# Minibinder variants against a putative pterin-4-alpha-carbinolamine dehydratase

The target is a putative pterin-4-alpha-carbinolamine dehydratase.

Target sequence: MRPEKLDAAAIAEHLHKMEGWVLAEDGGSIWKTFRFKTFAEAFTFMTQCAFAAEKLNHHPEWFNVYNKVDVTLSTHDADGLTELDFKLAAKMDQAAEGRMPDHM

Starting binder sequence: YRLTAGELAQINVEFEALLEEQLPVAVEAYRQQVAEDEELKAALAGLGEAEKQAVYEQQIRELFAEYYENFRQDFIYYKTYLLSQ

Co-folded model of the target and the binder:
Amino acid sequence: MRPEKLDAAAIAEHLHKMEGWVLAEDGGSIWKTFRFKTFAEAFTFMTQCAFAAEKLNHHPEWFNVYNKVDVTLSTHDADGLTELDFKLAAKMDQAAEGRMPDHM
Amino acid sequence: YRLTAGELAQINVEFEALLEEQLPVAVEAYRQQVAEDEELKAALAGLGEAEKQAVYEQQIRELFAEYYENFRQDFIYYKTYLLSQ
């Protein structure tokens, strides 16, 4: 079963329920920057996110520099956003919970 | 800042040690995730605690192997930054 590309209304509804995720201007991806107190916290976050990604068979584009992890989510096969992107985003927010990102 | 070959070799040794130090931390995080996931709990229901622990460790080692180069490059960046201070 392949994921279905979401329309703008569905995307807006998902984003309304979340904090810190930003829709790209072309509407094809969402992005969020996570910041942690230390590199070790960022590393633990990425490990937990990797678990979620493997279970969903859906993977983020991300980049880590020290205590910062820049994340972009999209579904290449749908040329846009699907439910999988928001499922993974929720898992990433859960993995960051208790590691309290600084204000952005 | 440019690393010498000796510095890079030492950083790689430190990265391997980091992975071994982080293994039990990642295993515990995974165990907690399994405990809250009914699908994963059911998949492991027939196993004793020692067998479950072995499965968790194997999952983490496979994950580390899959993400090895990404984690290593990030770690090299981090250590290089510290040396440049």

All structures and effects on binding are computed rather than measured, and reflect how a structure prediction model judges the interface.

## 1. Y67V

Y67V is predicted to be severely damaging relative to the template, the best design so far, which at this point is the starting binder. Y67, on binder helix 3, rests against target A50 and W62. The variant has no reliable bound structure, but valine is probably too short to cover the same surface, and its branched side chain is less suited to a helix.

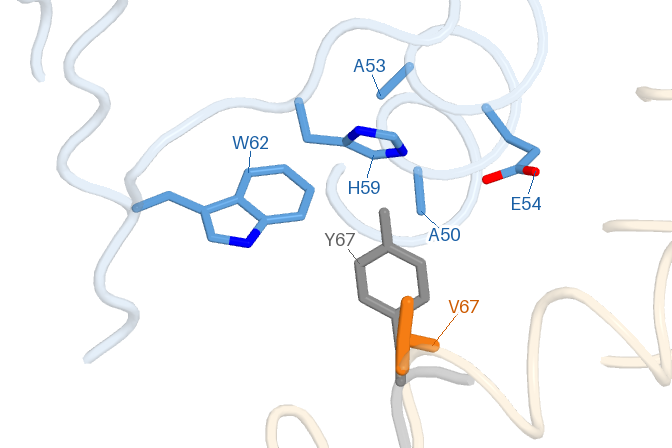
Y67V beside target A50, E54 and W62, with the old side chain in gray, the new one in orange and target residues in blue. Throughout, dashed lines are the polar contacts of just the one model drawn; a bond that most other predictions lack is treated as absent in the text.

## 2. Y30V and Y67L

The pair Y30V and Y67L ranks lower than the template. It removes two binder rings, one against target F51 and the other against target A50 and W62, and leaves the binder's placement uncertain. Both replacements are hydrophobic, so size and shape may matter too, although neither mutation can be blamed alone.

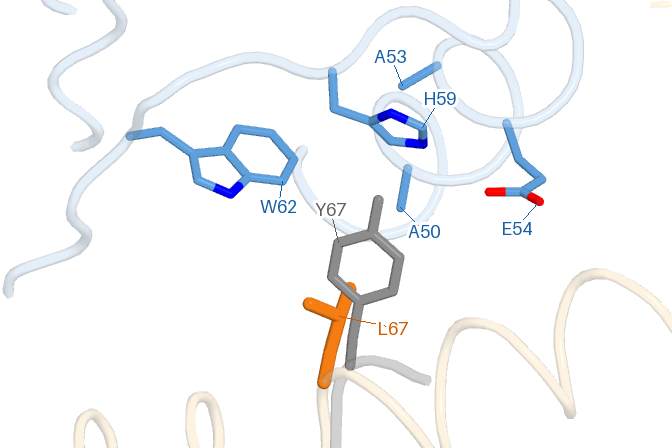
Y67L with target A50, A53, E54, H59 and W62.

## 3. L18P, Q33R and F64V

Together, L18P, Q33R and F64V come out far behind in the prediction. In the template, L18 lies against target F39, while Q33 and F64 only graze target F51 and T47, respectively. No dependable new contacts emerge. Proline is the likeliest cause on chemical grounds, since it could both disrupt binder helix 1 and remove a hydrophobic contact.

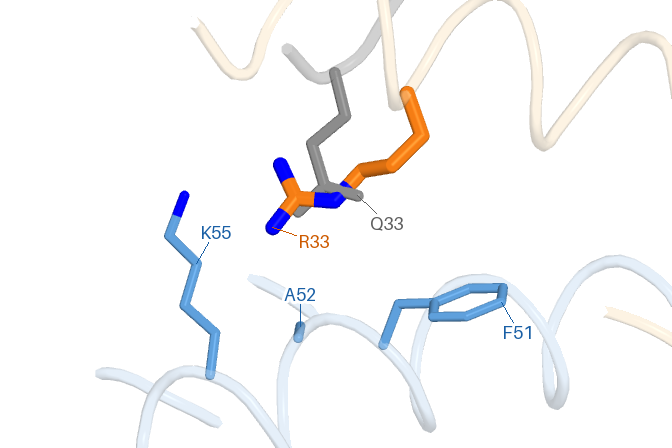
Q33R near target F51, A52 and K55.

## 4. Q22M, E66K and Y67H

Combining Q22M, E66K and Y67H is predicted to diminish binding sharply. The template's Q22 sits against target F43, and its E66 lies near the similarly charged target E54. Lysine should ease that repulsion, which casts suspicion on the methionine or the smaller ring at binder position 67. Without a trustworthy pose, the cause stays open.

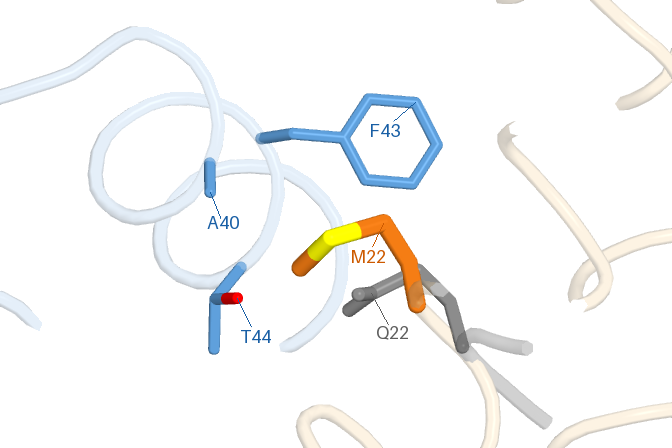
Q22M alongside target A40, F43 and T44.

## 5. A29Y, I60L and Y67R

The variant carrying A29Y, I60L and Y67R ranks lower. Binder A29 originally meets target Q48, and binder I60 meets target F51. Replacing the Y67 ring with a flexible, charged arginine may suit target A50 and W62 poorly, but the modelled complex is too uncertain to distinguish this from the other two changes.

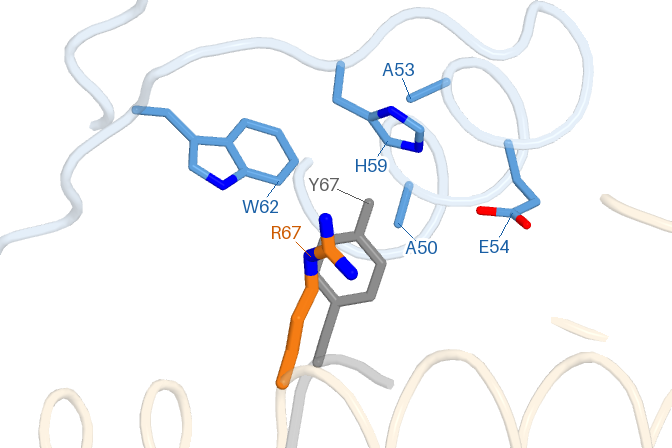
Y67R among target A50, E54, H59 and W62.

## 6. L40Q and F71Y

L40Q with F71Y is predicted to be deleterious. The template's L40, on helix 2, scarcely reaches target K55, whereas its F71, on helix 3, nestles against target F43 and M46. An added hydroxyl could be costly on that nonpolar patch if it finds no hydrogen-bond partner. The variant cannot be placed reliably, however, and L40Q may contribute.

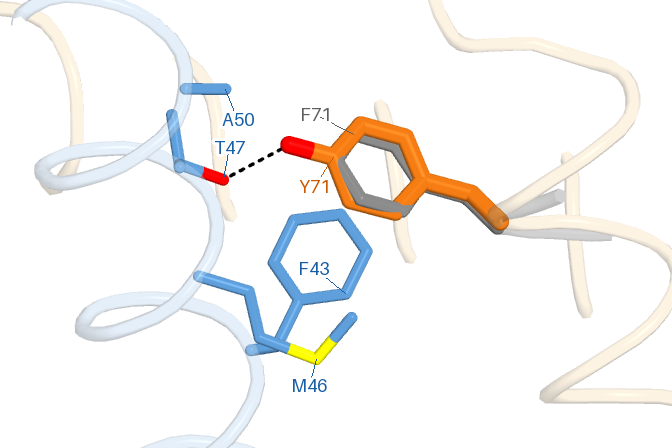
F71Y with target F43, M46, T47 and A50.

## 7. F64H and Y67N

With F64H and Y67N, the binder ranks far lower. Its light contact from F64 to target T47 and its fuller contact from Y67 to target A50 and W62 give way to an unresolved pose. A small, polar asparagine is plausibly a poor substitute for the tyrosine ring, though the histidine's share is unknown.

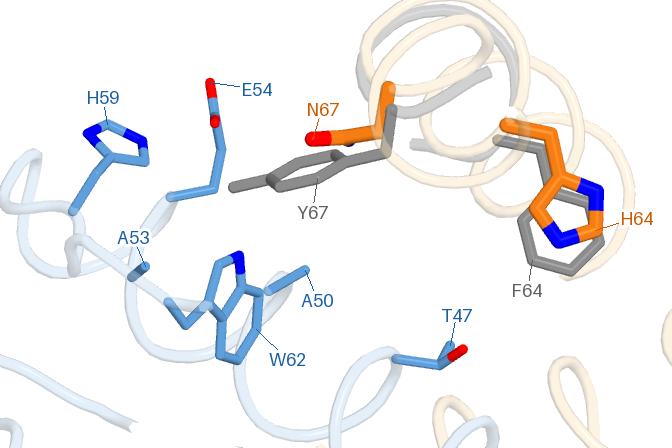
Y67N and F64H near target T47, A50, E54 and W62.

## 8. Y30L and L63K

Y30L and L63K together are predicted to be highly damaging. Both original binder residues lean on target F51, and L63 also covers target A50. The variant has no convincing bound arrangement. A reasonable inference is that this nonpolar part of the target helix loses cover while gaining a charge it cannot readily accommodate.

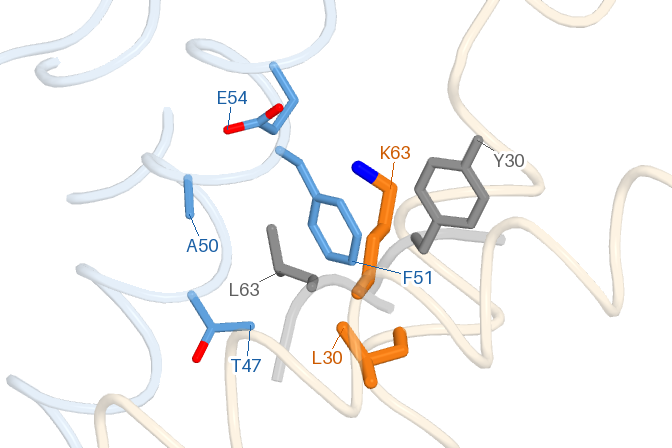
L63K and Y30L, with the variant laid onto the template's pose, beside target T47, A50, F51 and E54.

## 9. D37F

D37F is predicted to be neutral, so the template stays. In a binder loop, D37 forms a salt bridge with target K55; phenylalanine instead lies against target F51, A52, K55 and K91. Elsewhere, binder L18 reaches target F43, binder V25 meets target T44, and binder E36 pairs with target K91. The added contacts may simply offset the lost salt bridge.

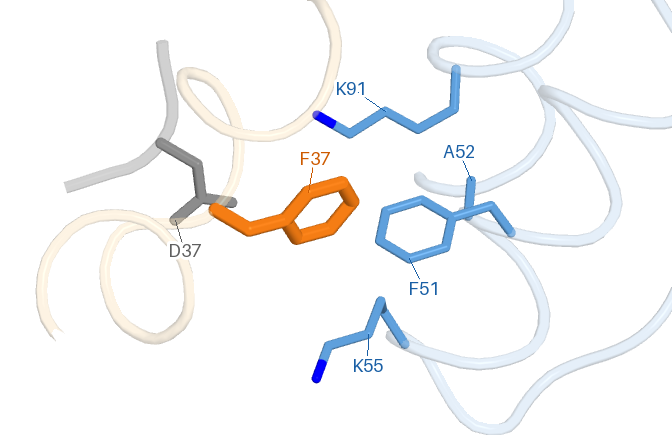
D37F with target F51, A52, K55 and K91.

## 10. Y78Q

Y78Q comes out behind in the prediction. Y78, toward the end of binder helix 3, rests on target Y66. The glutamine's contacts cannot be established, but the result suggests that a polar amide does not supply the hydrophobic surface this target ring prefers.

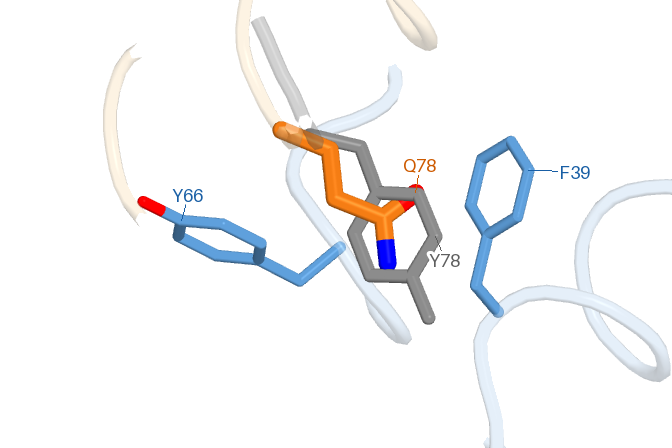
Y78Q, with the variant laid onto the template's pose, near target F39 and Y66.

## 11. E66K, Y67H and D74S

The combination of E66K, Y67H and D74S is predicted to be tolerated, ranking about level, and is not kept. Binder K66 replaces a like-charge pairing with a salt bridge to target E54. Binder H67 retains target A50, loses W62 and hydrogen-bonds to E54. Binder S74 still touches target N64, and binder L18 gains target F43.

Variant 4 shares E66K and Y67H, so its much poorer result points to harm from Q22M, help from D74S, or both. Histidine can evidently serve at position 67 in some company.

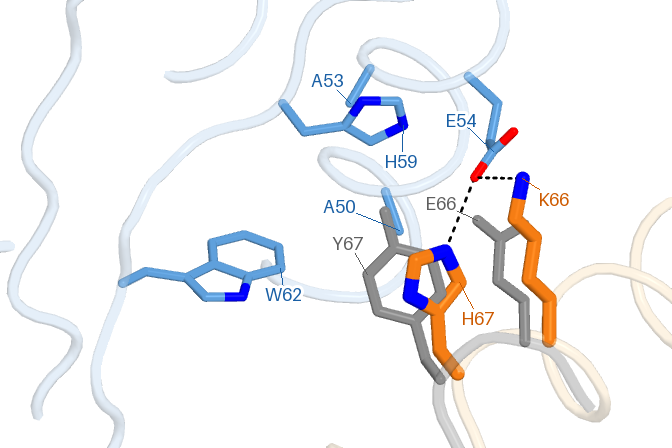
Y67H and E66K beside target A50, E54, H59 and W62.

## 12. G6A

G6A leaves the ranking essentially unchanged and is not carried forward. Neither residue makes a consistent target contact from this early position in binder helix 1. Alanine generally favors helices, and binder L63 picks up target T47, but neither brings a predicted advantage here.

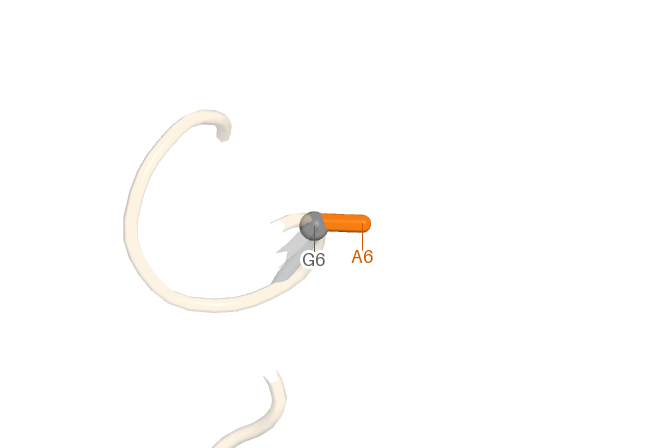
G6A, with the old binder laid onto the new pose and no target residue close enough to draw.

## 13. L18F

L18F is predicted to boost binding greatly, and this variant becomes the template. Where leucine contacts target F39, phenylalanine spans F39, A40 and F43. The larger, flat side chain appears to fill out the space beside the two target rings. Binder L63 also gains target T47, while binder Y67 shifts from target W62 to E54, suggesting that its W62 contact is dispensable.

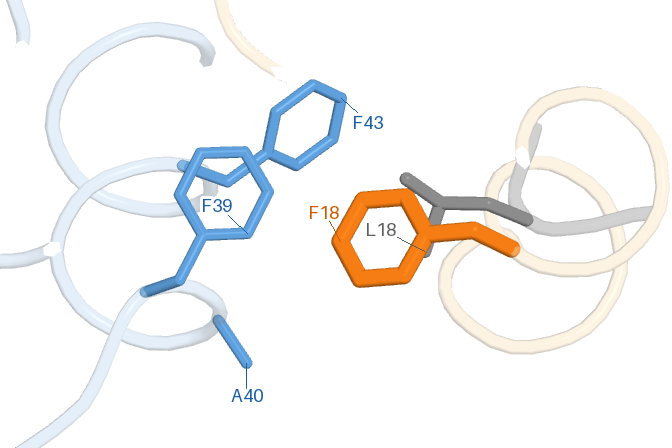
L18F with target F39, A40 and F43.

## 14. E66G and F71H

Against the new template, E66G with F71H ranks far lower. Binder F71 lies on target F43 and T47 in this template, and the variant yields no reliable complex. Glycine removes the repulsion with target E54 but may loosen binder helix 3, while histidine brings polarity to a largely hydrophobic contact. Either could account for the drop.

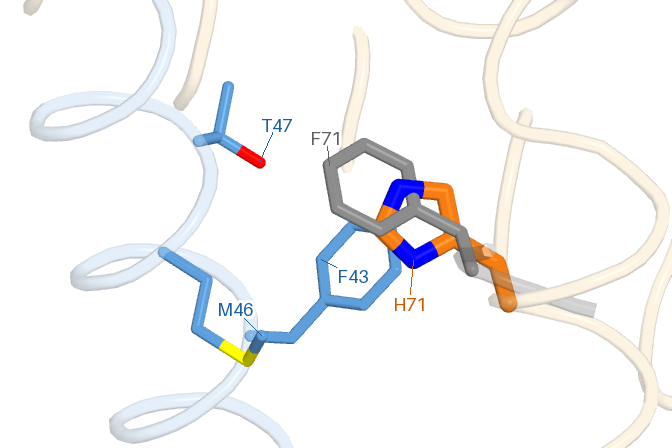
F71H near target F43, M46 and T47.

## 15. Y67H and Y78R

Pairing Y67H with Y78R is predicted to be strongly deleterious. The template's Y67 contacts target A50 and hydrogen-bonds to E54, while its Y78 lies against target F39 and Y66. The new contacts are uncertain. Arginine may be too polar for that aromatic patch, as glutamine seems to be, but H67 also lacks the mutations that accompany it in variant 11.

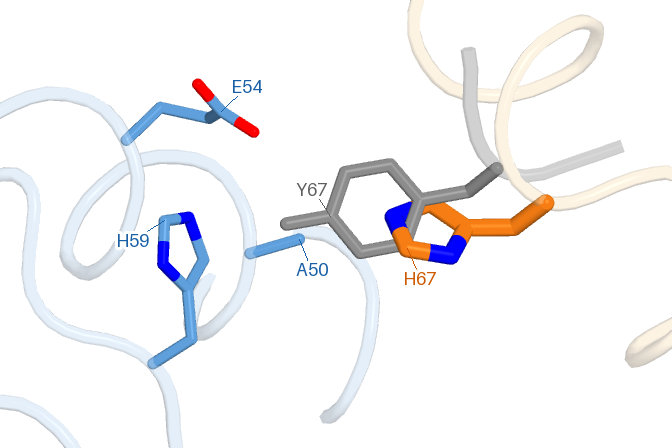
Y67H beside target A50, E54 and H59.

## 16. D74S and Y77R

D74S and Y77R are predicted to be beneficial together, and both enter the template. Binder D74 touches target F39 and N64; serine gives up F39 but adds a hydrogen bond to N64. Binder R77 keeps the tyrosine's contact with target F63 and hydrogen-bonds to the backbone of N64. Binder N70 also gains a hydrogen bond to target W62. These polar groups appear well matched to the target strand, although neither mutation is tested alone.

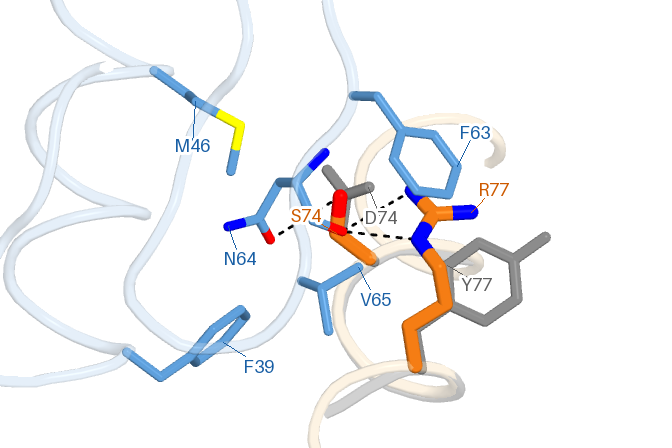
D74S and Y77R with target F39, F63, N64 and V65.

## 17. F18V

F18V comes out far behind in the prediction, and F18 stays. The phenylalanine engages target F39 and F43, whereas valine holds no lasting contact. Binder Q33 loses its packing and hydrogen bond with target Q48, and binder S74 loses its hydrogen bond to target N64. A new contact from binder R77 to target V65 does not compensate. Alongside L18F, this suggests that position 18 needs the reach of a large side chain.

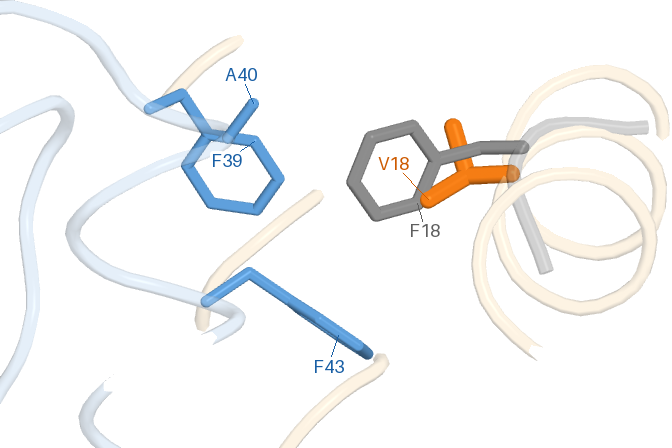
F18V near target F39, A40 and F43.

## 18. A29L, I60A and E66K

The set A29L, I60A and E66K is predicted to be advantageous, and all three join the template. Binder A29 meets only target Q48, but leucine extends across T44, T47, Q48 and F51. Binder K66 forms a salt bridge with target E54, replacing the like-charge pairing.

Around target F51, binder A60 retains little of the isoleucine's contact and binder Q59 withdraws. Binder Q33 moves over from target Q48 to lie against F51 and hydrogen-bond to its backbone. Broader packing and matched charges plausibly explain the gain, while I60A may help or merely be carried along.

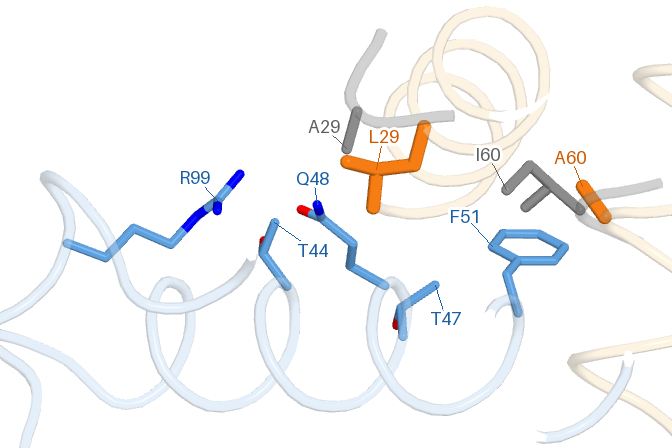
A29L and I60A with target T44, T47, Q48 and F51.

## 19. Y78L

Y78L is predicted to be neutral, and the template keeps its tyrosine. Leucine preserves the contacts with target F39 and Y66, while binder N70 adds packing against target W62 and binder R77 against target V65. Given the loss with glutamine on an earlier template, hydrophobic character seems to matter more here than a ring.

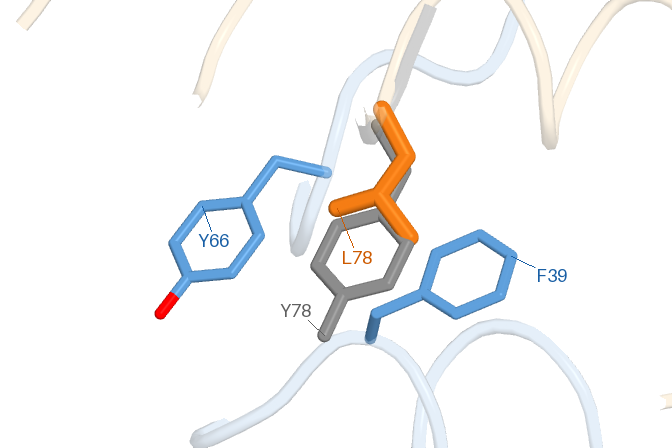
Y78L beside target F39 and Y66.

## The best design and what the predictions favor

Variant 18 is the best overall and ranks far higher than the starting binder, with a confidently predicted interface. It carries L18F, A29L, I60A, E66K, D74S and Y77R.

Final binder sequence: YRLTAGELAQINVEFEAFLEEQLPVAVELYRQQVAEDEELKAALAGLGEAEKQAVYEQQARELFAKYYENFRQSFIRYKTYLLSQ

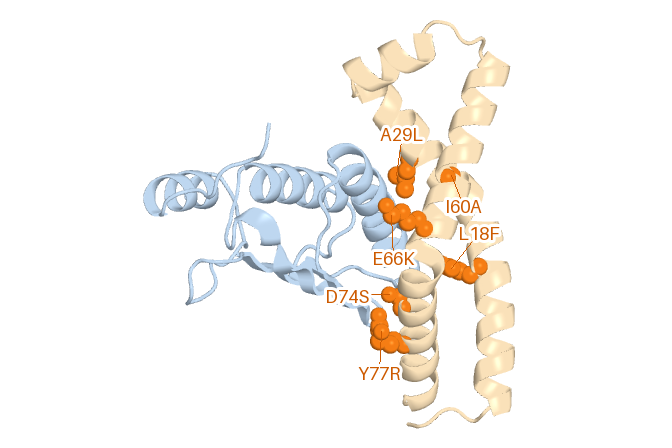
The whole final complex, with the target in pale blue, the binder in pale orange and side chains that differ from the start as orange spheres.

The predictions favor generous hydrophobic cover of target F39 and F43. The clearest evidence is at binder position 18, where phenylalanine far outranks both leucine and valine. Binder Q22, F64, F71 and F75 complete this patch, and position 78 accepts tyrosine or leucine against target F39 and Y66. Around target A50 and F51, the favored binder presents L29, Y30, L63 and a ring at position 67, with tyrosine the safest choice.

Polar partners flank these surfaces. Binder K66 complements target E54, binder D37 and E39 pair with target K55, and binder N70, S74 and R77 hydrogen-bond to the target strand at W62 and N64. Support for L29, K66, S74 and R77 comes only from combined mutations, so their individual value is less certain.

The predictions argue most directly against valine at binder positions 18 and 67 and glutamine at 78. More tentatively, they discourage added polarity at 71, charge at 63 or 78, and proline or glycine within the contacting stretches of helix. What they favor is intact helices that present large hydrophobic side chains to the target's aromatic residues, with matching charges and hydrogen bonds alongside.